The target is UPF0102 protein AUR04nite_35040 from Micrococcaceae.

Target sequence: MSKTEQQLLGDRGEQAATDFLRQRGYTILDRNWRCKSGELDLIVQDAVGRYIGVEVKTRSSKRYGTGFEAVNSAKYRRLQRLMILWGKSHQTYIAQVRIDVVEVYVLVQGGIVIEHLEDVRS

Starting nanobody sequence: QVQLVESGGGSVQAGGSLRLSCAASGNVSSLKTMGWFRQGPGKEREGVASIDLEAGTTYYTDSVKGRFTISQDNAKNTIYLQMNSLKPEDTAMYFCAGVNAYVIGFYDPSIIKYWGRGTQVTVSS

Structure prediction before any mutation:
């Protein structure tokens, strides 16, 4: 399937989020992991060994600051379950699931603005 | 609100050095990126350098790479711009800038939330 402008934007946002997290000492364990129950954008590990599921939201915004929709309770529970399933499929026990959101704004002038929402909960 | 106060501007001969400071006060915990813009006579305000206050990652516009160094002192909520090998083209009003987000490519003034009043840098040939 050929890439659309929307797919290219998503790819840029995901790469920006990945680079941003690496610069902060996170290790990228997996990207775009899929199973029968759904998909996870990023799975990372912080410097003290915590496993974190990261939802990446990208917007081709002409204006920074318009905000993203919050992760609702249903989506949070689904992401939490997916992290457990990822752990099982990788023979890794995840004692506490943490979900982060990385919001990426790709500006018309080429700059990137990132907001990192740590440990979001319903 | 956050207040940004610049200091360290002045006049120097080409090849000289200056060090700018910007002290942040108020709700400083909201700041994620700080940096410097400059505006020369009759020119648009342009980004110069920035620093990610948490990660320490820096950005520089091409015309100042190798000559300017941005740094921070977290204890004083202050950033610095060490300006070496100054050229007449560096003459401008220098503004401290702050954003409540992390920024890659610190050159778009429209995303800046907090501005200082500016400090003049004049480089004579």
């Amino acid at each position: 399937m050929s890439k659309t402008e929307q797919q290219l934007l998503g790819d840029r946002g995901e790469q920006a989020a990945t680079d941003f997290l690496r610069q902060r000492g996170y290790t990228i364990l997996d990207r775009n992991w899929r199973c029968k129950s759904g998909e996870l954008d990023l799975i990372v590990q912080d410097a003290v060994g915590r496993y974190i599921g990261v939802e990446v939201k990208t917007r081709s915004s002409k204006r920074y600051g318009t905000g993203f929709e919050a992760v609702n309770s249903a989506k949070y529970r689904r992401l939490q379950r997916l992290m457990i399933l990822w752990g099982k499929s990788h023979q890794t026990y995840i004692a506490q699931v943490r979900i982060d959101v990385v919001e990426v704004y790709v500006l018309v002038q080429g700059g990137i603005v990132i907001e990192h929402l740590e440990d979001v909960r319903s | 609100q956050v207040q940004l106060v610049e200091s360290g501007g002045g006049s120097v001969q080409a090849g000289g050095s200056l060090r700018l400071s910007c002290a942040a006060s108020g709700n400083v915990s909201s700041l994620k990126t700080m940096g410097w813009f400059r505006q020369g006579p009759g020119k648009e305000r342009e980004g110069v350098a920035s620093i990610d206050l948490e990660a320490g990652t820096t950005y520089y516009t091409d015309s100042v790479k190798g000559r300017f160094t941005i740094s921070q002192d977290n204890a004083k909520n202050t950033i610095y711009l060490q300006m070496n090998s100054l050229k007449p083209e560096d003459t401008a009003m220098y503004f401290c800038a702050g954003v409540n987000a992390y920024v890659i490519g610190f050159y778009d003034p429209s995303i800046i939330k907090y501005w200082g009043r500016g400090t003049q840098v004049t480089v004579s040939s």

All structures and binding effects described here are computed, not measured.

## Step 1: Positions 52 and 108

What happens if the nanobody takes Asp52→Glu in its CDR2 loop and Asp108→Tyr in CDR3, numbering sequentially along the chain?

Prediction: The pair is strongly deleterious. Asp52 originally forms a salt bridge with target Arg24, while Asp108 grazes target Leu107 and Gln109. The variant cannot be placed reliably, so its contacts offer no explanation. The starting design remains the parent, the best design so far, on which each step builds.

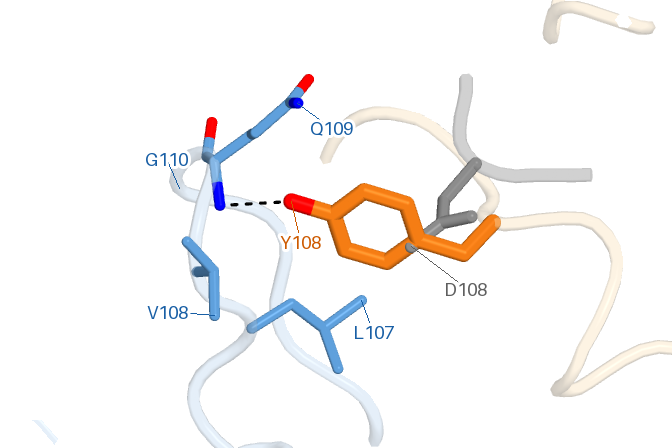
Asp108→Tyr is shown near target Leu107 and Gln109, with the old side chain gray, the new one orange and target residues blue. Each close-up shows one of several predicted models, with close polar atoms joined by dashes; the description keeps to bonds found in a majority of the models.

## Step 2: Positions 100 and 102

How does CDR3 respond to the positive charges of Asn100→Lys and Tyr102→Arg?

Prediction: This is a far poorer predicted binder, with no dependable pose. In the parent, Asn100 only brushes target Tyr64, but Tyr102 lies against target Phe20, Arg24 and Ile114 and pairs its backbone with Ile114. Arginine there may be repelled by Arg24, though either mutation could be responsible.

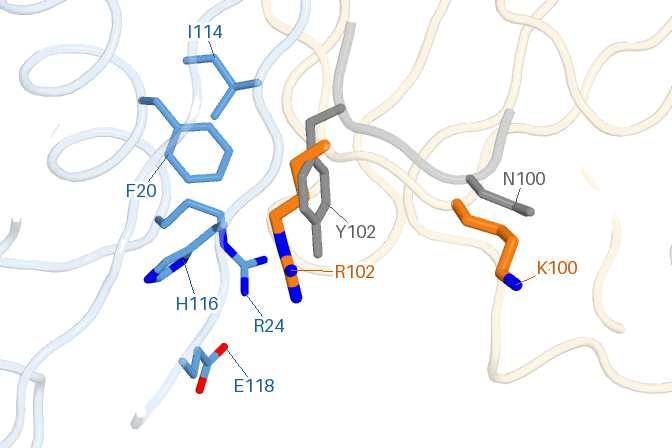
Tyr102→Arg and Asn100→Lys appear with target Phe20, Arg24, Ile114 and His116.

## Step 3: Positions 101 and 107

What comes of trimming CDR3 side chains with Ala101→Gly and Tyr107→Thr?

Prediction: The combination is deleterious. Gly101 trades alanine's packing on target Tyr64 for a backbone hydrogen bond to it, and Thr107 loses tyrosine's contact with target Gln109, Gly110 and Gly111. Binder Val99 also replaces Ile111 against Tyr64. Reduced packing or a floppier loop could explain the decline.

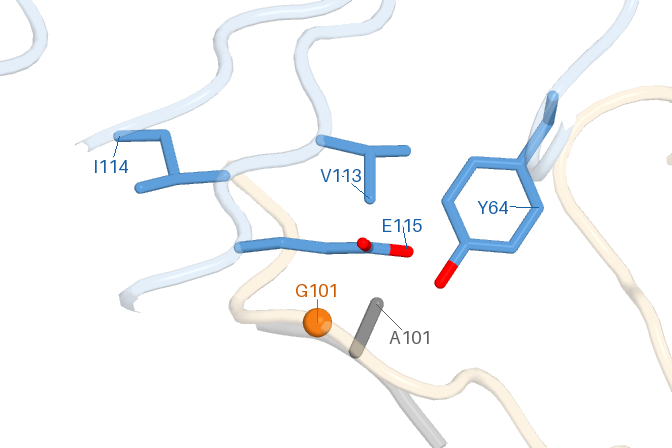
Ala101→Gly is drawn beside target Tyr64 and Val113.

## Step 4: Position 52

What does Asp52→Glu do by itself?

Prediction: Alone, it is strongly deleterious. The salt bridge to target Arg24 disappears, and Glu52 finds no lasting partner. New packing of binder Val103 on target Val113 does not compensate. Since the charge is unchanged, the extra methylene probably misplaces the carboxylate.

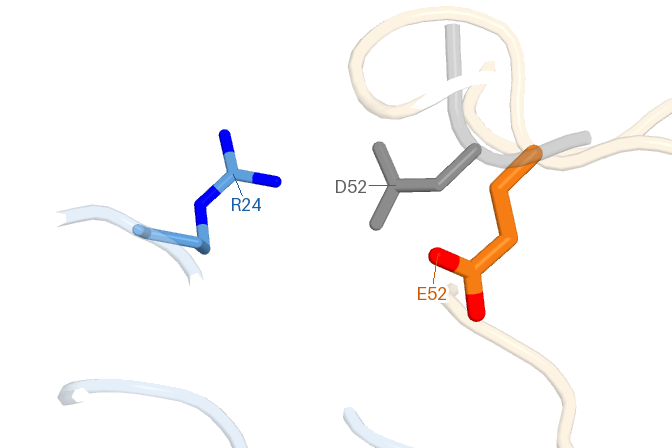
Asp52→Glu is shown with target Arg24.

## Step 5: Positions 57 and 107

Where do Thr57→Ser in CDR2 and Tyr107→Ser in CDR3 leave the design?

Prediction: The pair is roughly neutral, and the parent stays. Either residue at 57 skims target Gln23. Ser107 keeps only a faint touch on target Gln109, while binder Asp108 settles against target Leu107, perhaps offsetting the lost packing. The ring at binder position 107 seems dispensable here.

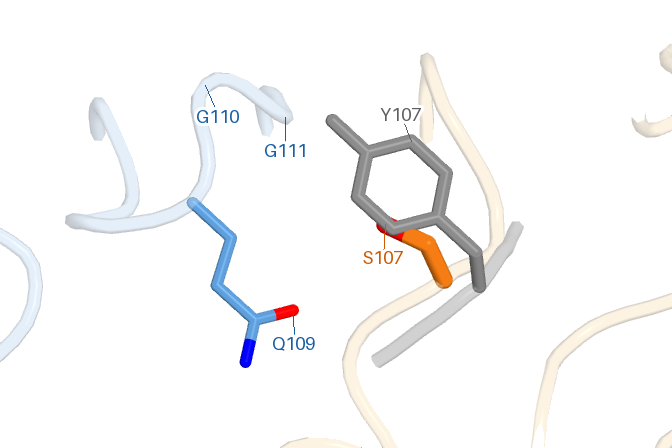
Tyr107→Ser appears beside target Gln109, Gly110 and Gly111.

## Step 6: Positions 99 and 111

How do Val99→Thr and Ile111→Val, both in CDR3, compare with the parent?

Prediction: They give a poorer predicted binder. Position 99 still just grazes target Tyr64. Val111 retains target Tyr64 and Val113 but no longer reaches Leu107. That hydrophobic contact may matter more than the packing binder Val103 and Ile104 gain on the target's strand, although neither mutation is isolated.

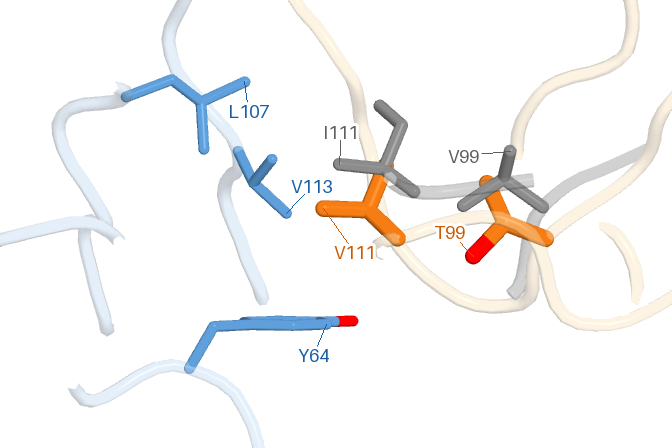
Ile111→Val and Val99→Thr are drawn with target Tyr64, Leu107 and Val113.

## Step 7: Positions 52 and 57

What if CDR2 receives Asp52→Trp and Thr57→Lys?

Prediction: The pair is beneficial, and both mutations enter the parent. Trp52 gives up the salt bridge to target Arg24 and rests on Phe20 and Gln23 of the same helix. Lys57 packs against Gln23, which threonine hardly reaches, while binder Tyr102 loses its packing on target Ile114. Broader coverage of the helix plausibly outweighs these losses, but the credit cannot be divided.

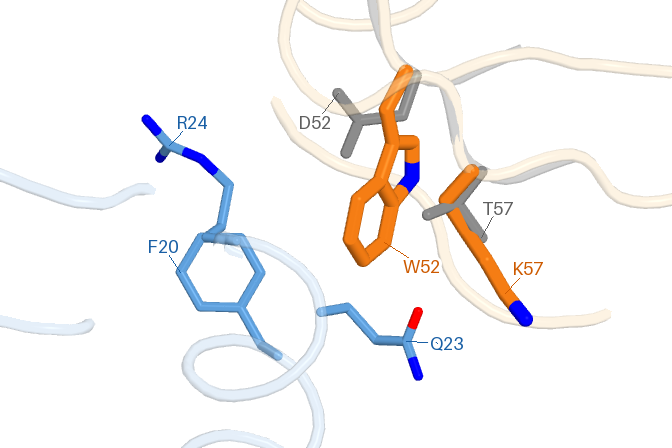
Asp52→Trp and Thr57→Lys appear with target Phe20, Gln23 and Arg24.

## Step 8: Positions 55 and 104

What follows from Ala55→Val in CDR2 and Ile104→Val in CDR3?

Prediction: The result is a better predicted binder and becomes the parent. Where Ala55 only brushes target Gln23, Val55 leans on target Arg24. Val104 loses packing on target Ile114 but preserves both packing and a backbone hydrogen bond with target Ile112. The gain may come from valine meeting arginine's aliphatic stem, though the mutations are not separated.

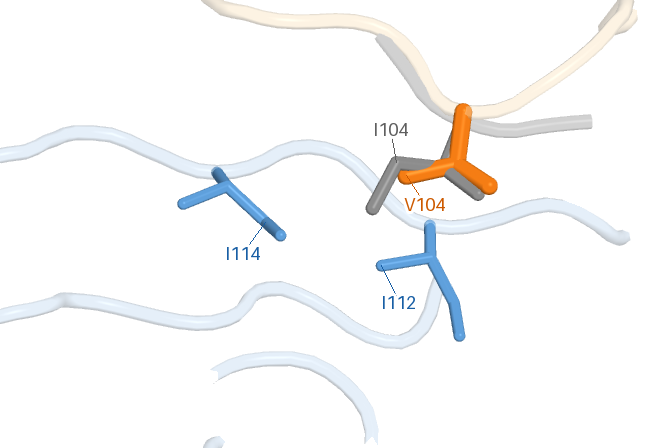
Ile104→Val is shown with target Ile112 and Ile114.

## Step 9: Positions 52 and 107

How does the design fare with Trp52→Leu and Tyr107→Leu?

Prediction: Together they are strongly deleterious. In this parent, Trp52 covers target Phe20 and Gln23, while Tyr107 lies along target Gly110 to Ile112 and hydrogen-bonds to the Ile112 backbone. Neither leucine holds a contact, and binder Val99 stops packing on target Tyr64. Given the earlier tolerance of Ser107, losing tryptophan's broad surface is the likelier cause, although the parent has since changed.

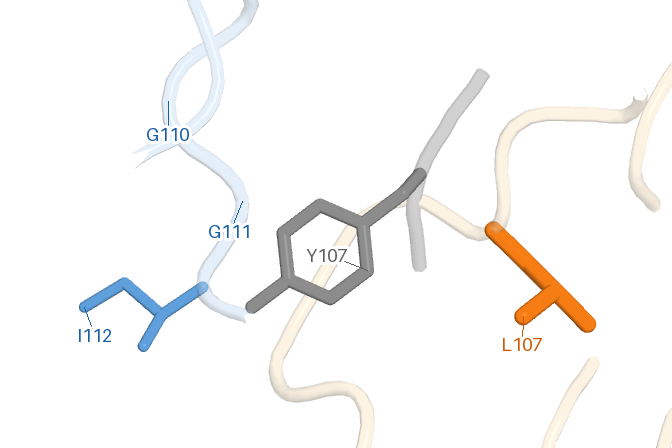
Tyr107→Leu is drawn near target Gly110, Gly111 and Ile112.

## Step 10: Positions 104 and 111

What is the effect of enlarging CDR3 side chains with Val104→Trp and Ile111→Trp?

Prediction: A far poorer predicted binder results, with no trustworthy placement. The parent's Val104 pairs with target Ile112, and its Ile111 now lightly touches target Tyr64, Leu107, Gln109 and Val113. One or both indole rings may be too bulky for these sites.

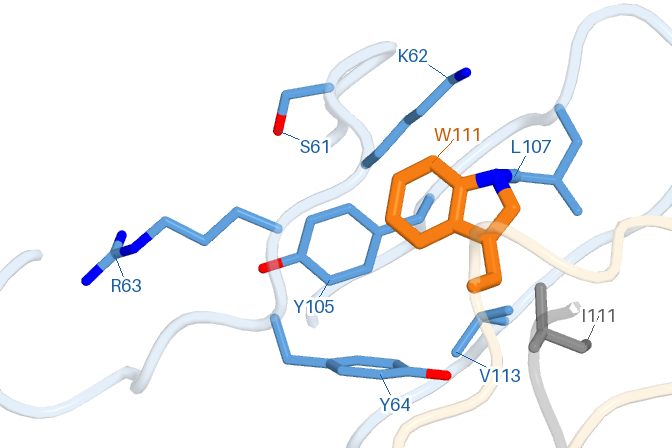
Ile111→Trp appears among target Tyr64, Tyr105, Leu107 and Val113.

## Step 11: Positions 102 and 110

What do Tyr102→Phe and Ser110→Pro do in CDR3?

Prediction: Their joint effect is deleterious. Phe102 keeps the packing on target Phe20 and Arg24 and the backbone bond to target Ile114. Pro110 loses serine's slight touch on target Gln109, and binder Val99 loses its packing on target Tyr64. These small differences do not clearly explain the result.

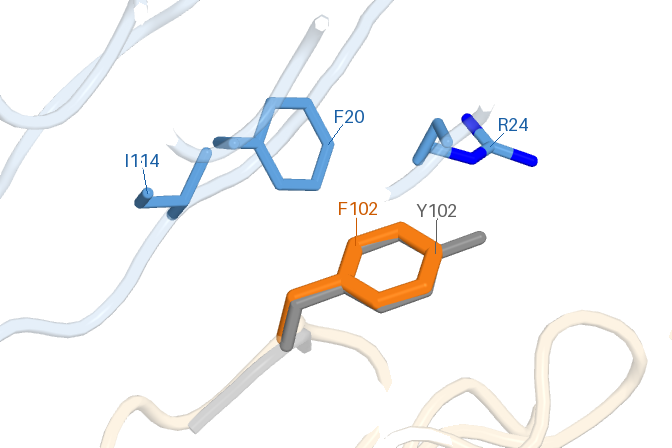
Tyr102→Phe is shown with target Phe20, Arg24 and Ile114.

## Step 12: Positions 55 and 102

And what about Val55→Pro with Tyr102→His?

Prediction: This variant is a poorer predicted binder. His102 retains target Phe20 and the backbone bond to Ile114, but both mutated positions stop packing on target Arg24, with Pro55 merely skimming it and Gln23. Uncovering that arginine is a plausible cause.

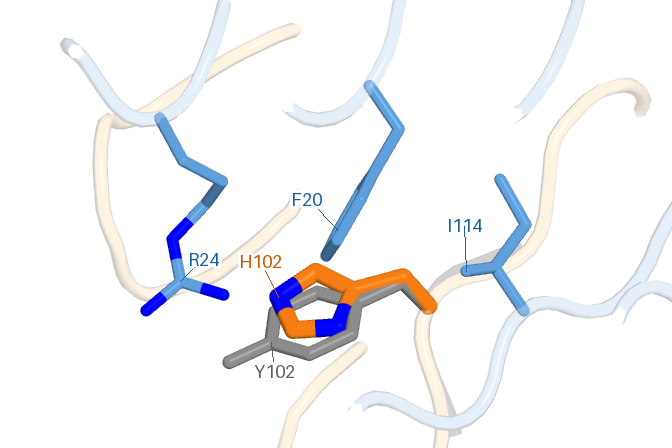
Tyr102→His is drawn beside target Phe20, Arg24 and Ile114.

## Step 13: Positions 52 and 102

Which way do Trp52→Leu and Tyr102→Lys move the design?

Prediction: The mutations are strongly deleterious, and no reliable complex emerges. In the parent both rings meet target Phe20, with Trp52 also on Gln23 and Tyr102 on Arg24. Removing them probably strips the helix of packing, and lysine may add charge repulsion.

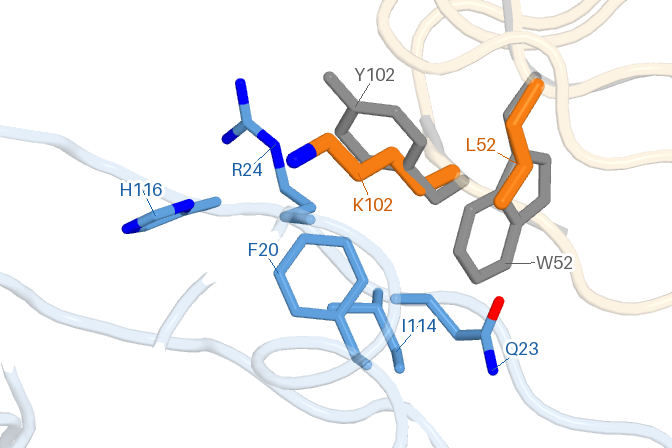
Tyr102→Lys and Trp52→Leu are overlaid on the parent's pose near target Phe20, Gln23, Arg24 and Ile114.

## Step 14: Positions 100 and 108

What happens when Asn100→Ile and Asp108→Ala make CDR3 more hydrophobic?

Prediction: The change is deleterious. Ile100 packs against target Tyr64, which asparagine only grazes, while Ala108 drops a light contact with target Gln109. The contacts leave the decline unexplained, and added packing evidently guarantees nothing.

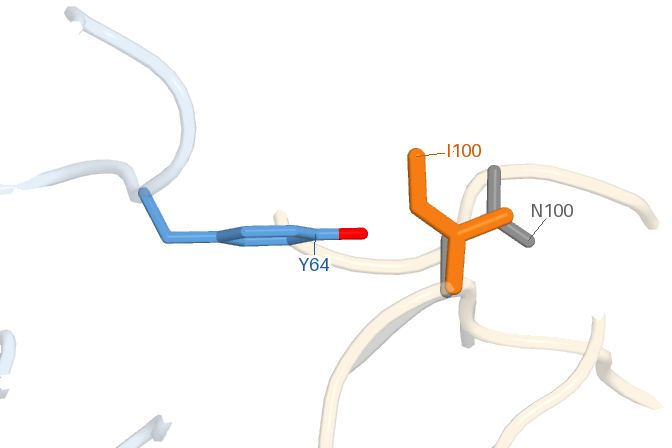
Asn100→Ile appears next to target Tyr64.

## Step 15: Position 105

How does Gly105→Pro in CDR3 play out?

Prediction: It yields a far poorer predicted binder. Gly105 has no persistent target contact, and Pro105 scarcely meets target Gly111. Its neighbors change, however: binder Val104 loses packing on target Ile112 as Val103 gains it on target Val113. Proline's restricted backbone probably reshapes the loop.

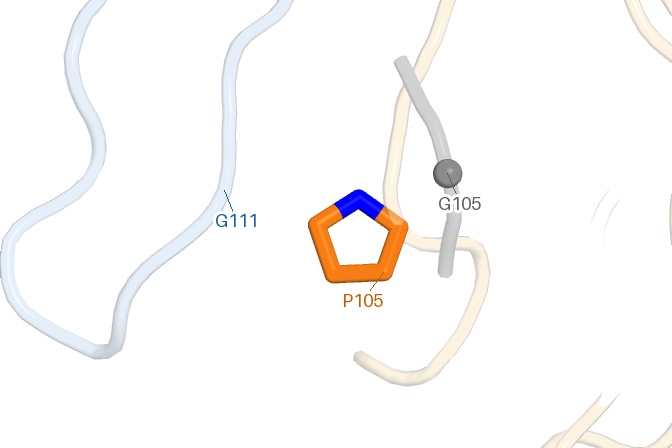
Gly105→Pro is shown near target Gly111.

## Step 16: Positions 57 and 101

What should we expect from Lys57→Asn and Ala101→Val?

Prediction: This pairing is strongly deleterious. Asn57 reduces lysine's packing on target Gln23 to a glancing touch. Val101 keeps target Tyr64 and adds Val113 and Glu115. Those additions could reflect crowding, or the loss at Gln23 could dominate.

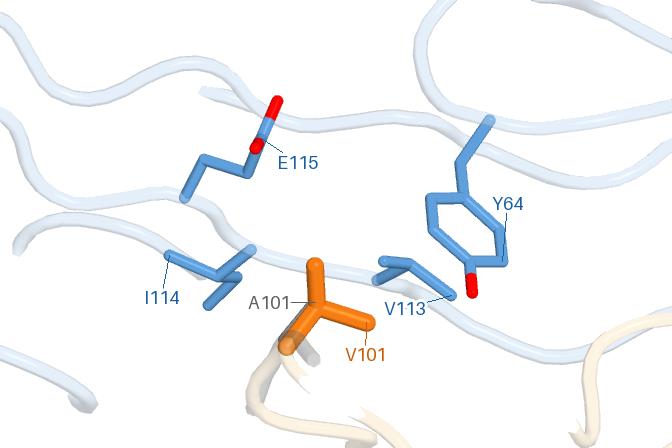
Ala101→Val is drawn with target Tyr64, Val113 and Glu115.

## Step 17: Position 54

What does shortening a CDR2 acid through Glu54→Asp do?

Prediction: The mutation is beneficial and is kept. Asp54 maintains the salt bridge to target Arg24, while binder Tyr102 gains a hydrogen bond to Arg24 and recovers its packing on target Ile114. The shorter acid may hold the arginine where tyrosine can also engage it.

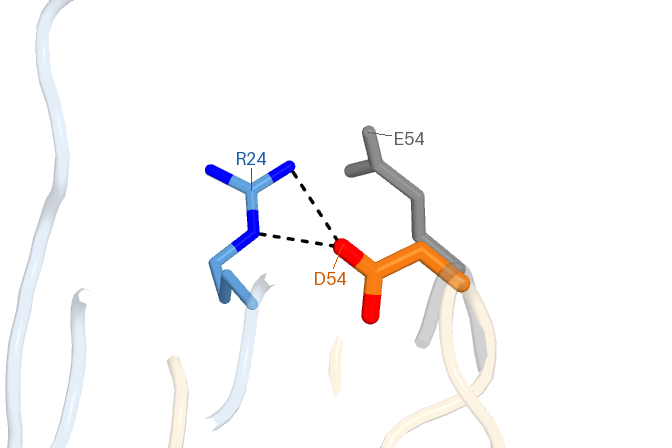
Glu54→Asp appears beside target Arg24.

## The resulting design

The best design overall carries Asp52→Trp, Glu54→Asp, Ala55→Val, Thr57→Lys and Ile104→Val, and is a far better predicted binder than the start.

Final sequence: QVQLVESGGGSVQAGGSLRLSCAASGNVSSLKTMGWFRQGPGKEREGVASIWLDVGKTYYTDSVKGRFTISQDNAKNTIYLQMNSLKPEDTAMYFCAGVNAYVVGFYDPSIIKYWGRGTQVTVSS

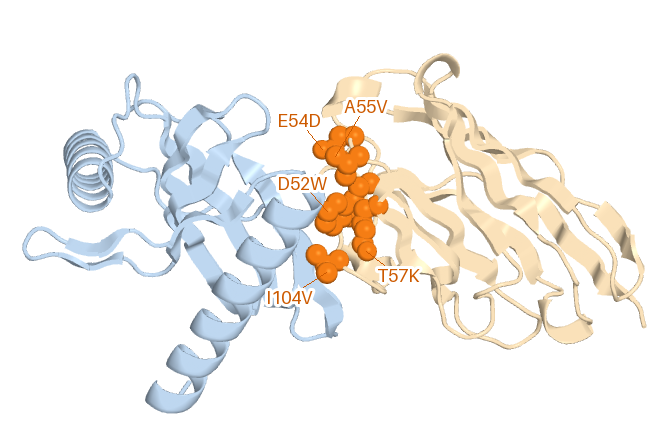
The whole final complex shows the target in pale blue and the binder in pale orange, with side chains that differ from the start as orange spheres.

## What does this target want?

On the target helix bearing Phe20, Gln23 and Arg24, the predictions favor broad packing around a well-placed acid. The binder supplies aromatic rings at Trp52 and Tyr102, a compact hydrophobe at Val55, a long side chain at Lys57 and a short carboxylate at Asp54. Only Asp54 is shown to help as a single mutation.

Along the target's strand, they favor backbone hydrogen bonds from binder Tyr102 and Val104 to target Ile114 and Ile112, with glycine retained at binder position 105. Modest nonpolar side chains complete the interface: binder Val99 and Ala101 on target Tyr64, and binder Ile111 on target Leu107.

The clearest things to avoid in the binder are glutamate at 52 and proline at 105, each predicted to be strongly deleterious alone. Paired mutations also argue, less directly, against leucine at 52, replacing Tyr102, resizing Ala101 or Ile111, and tryptophan at 104.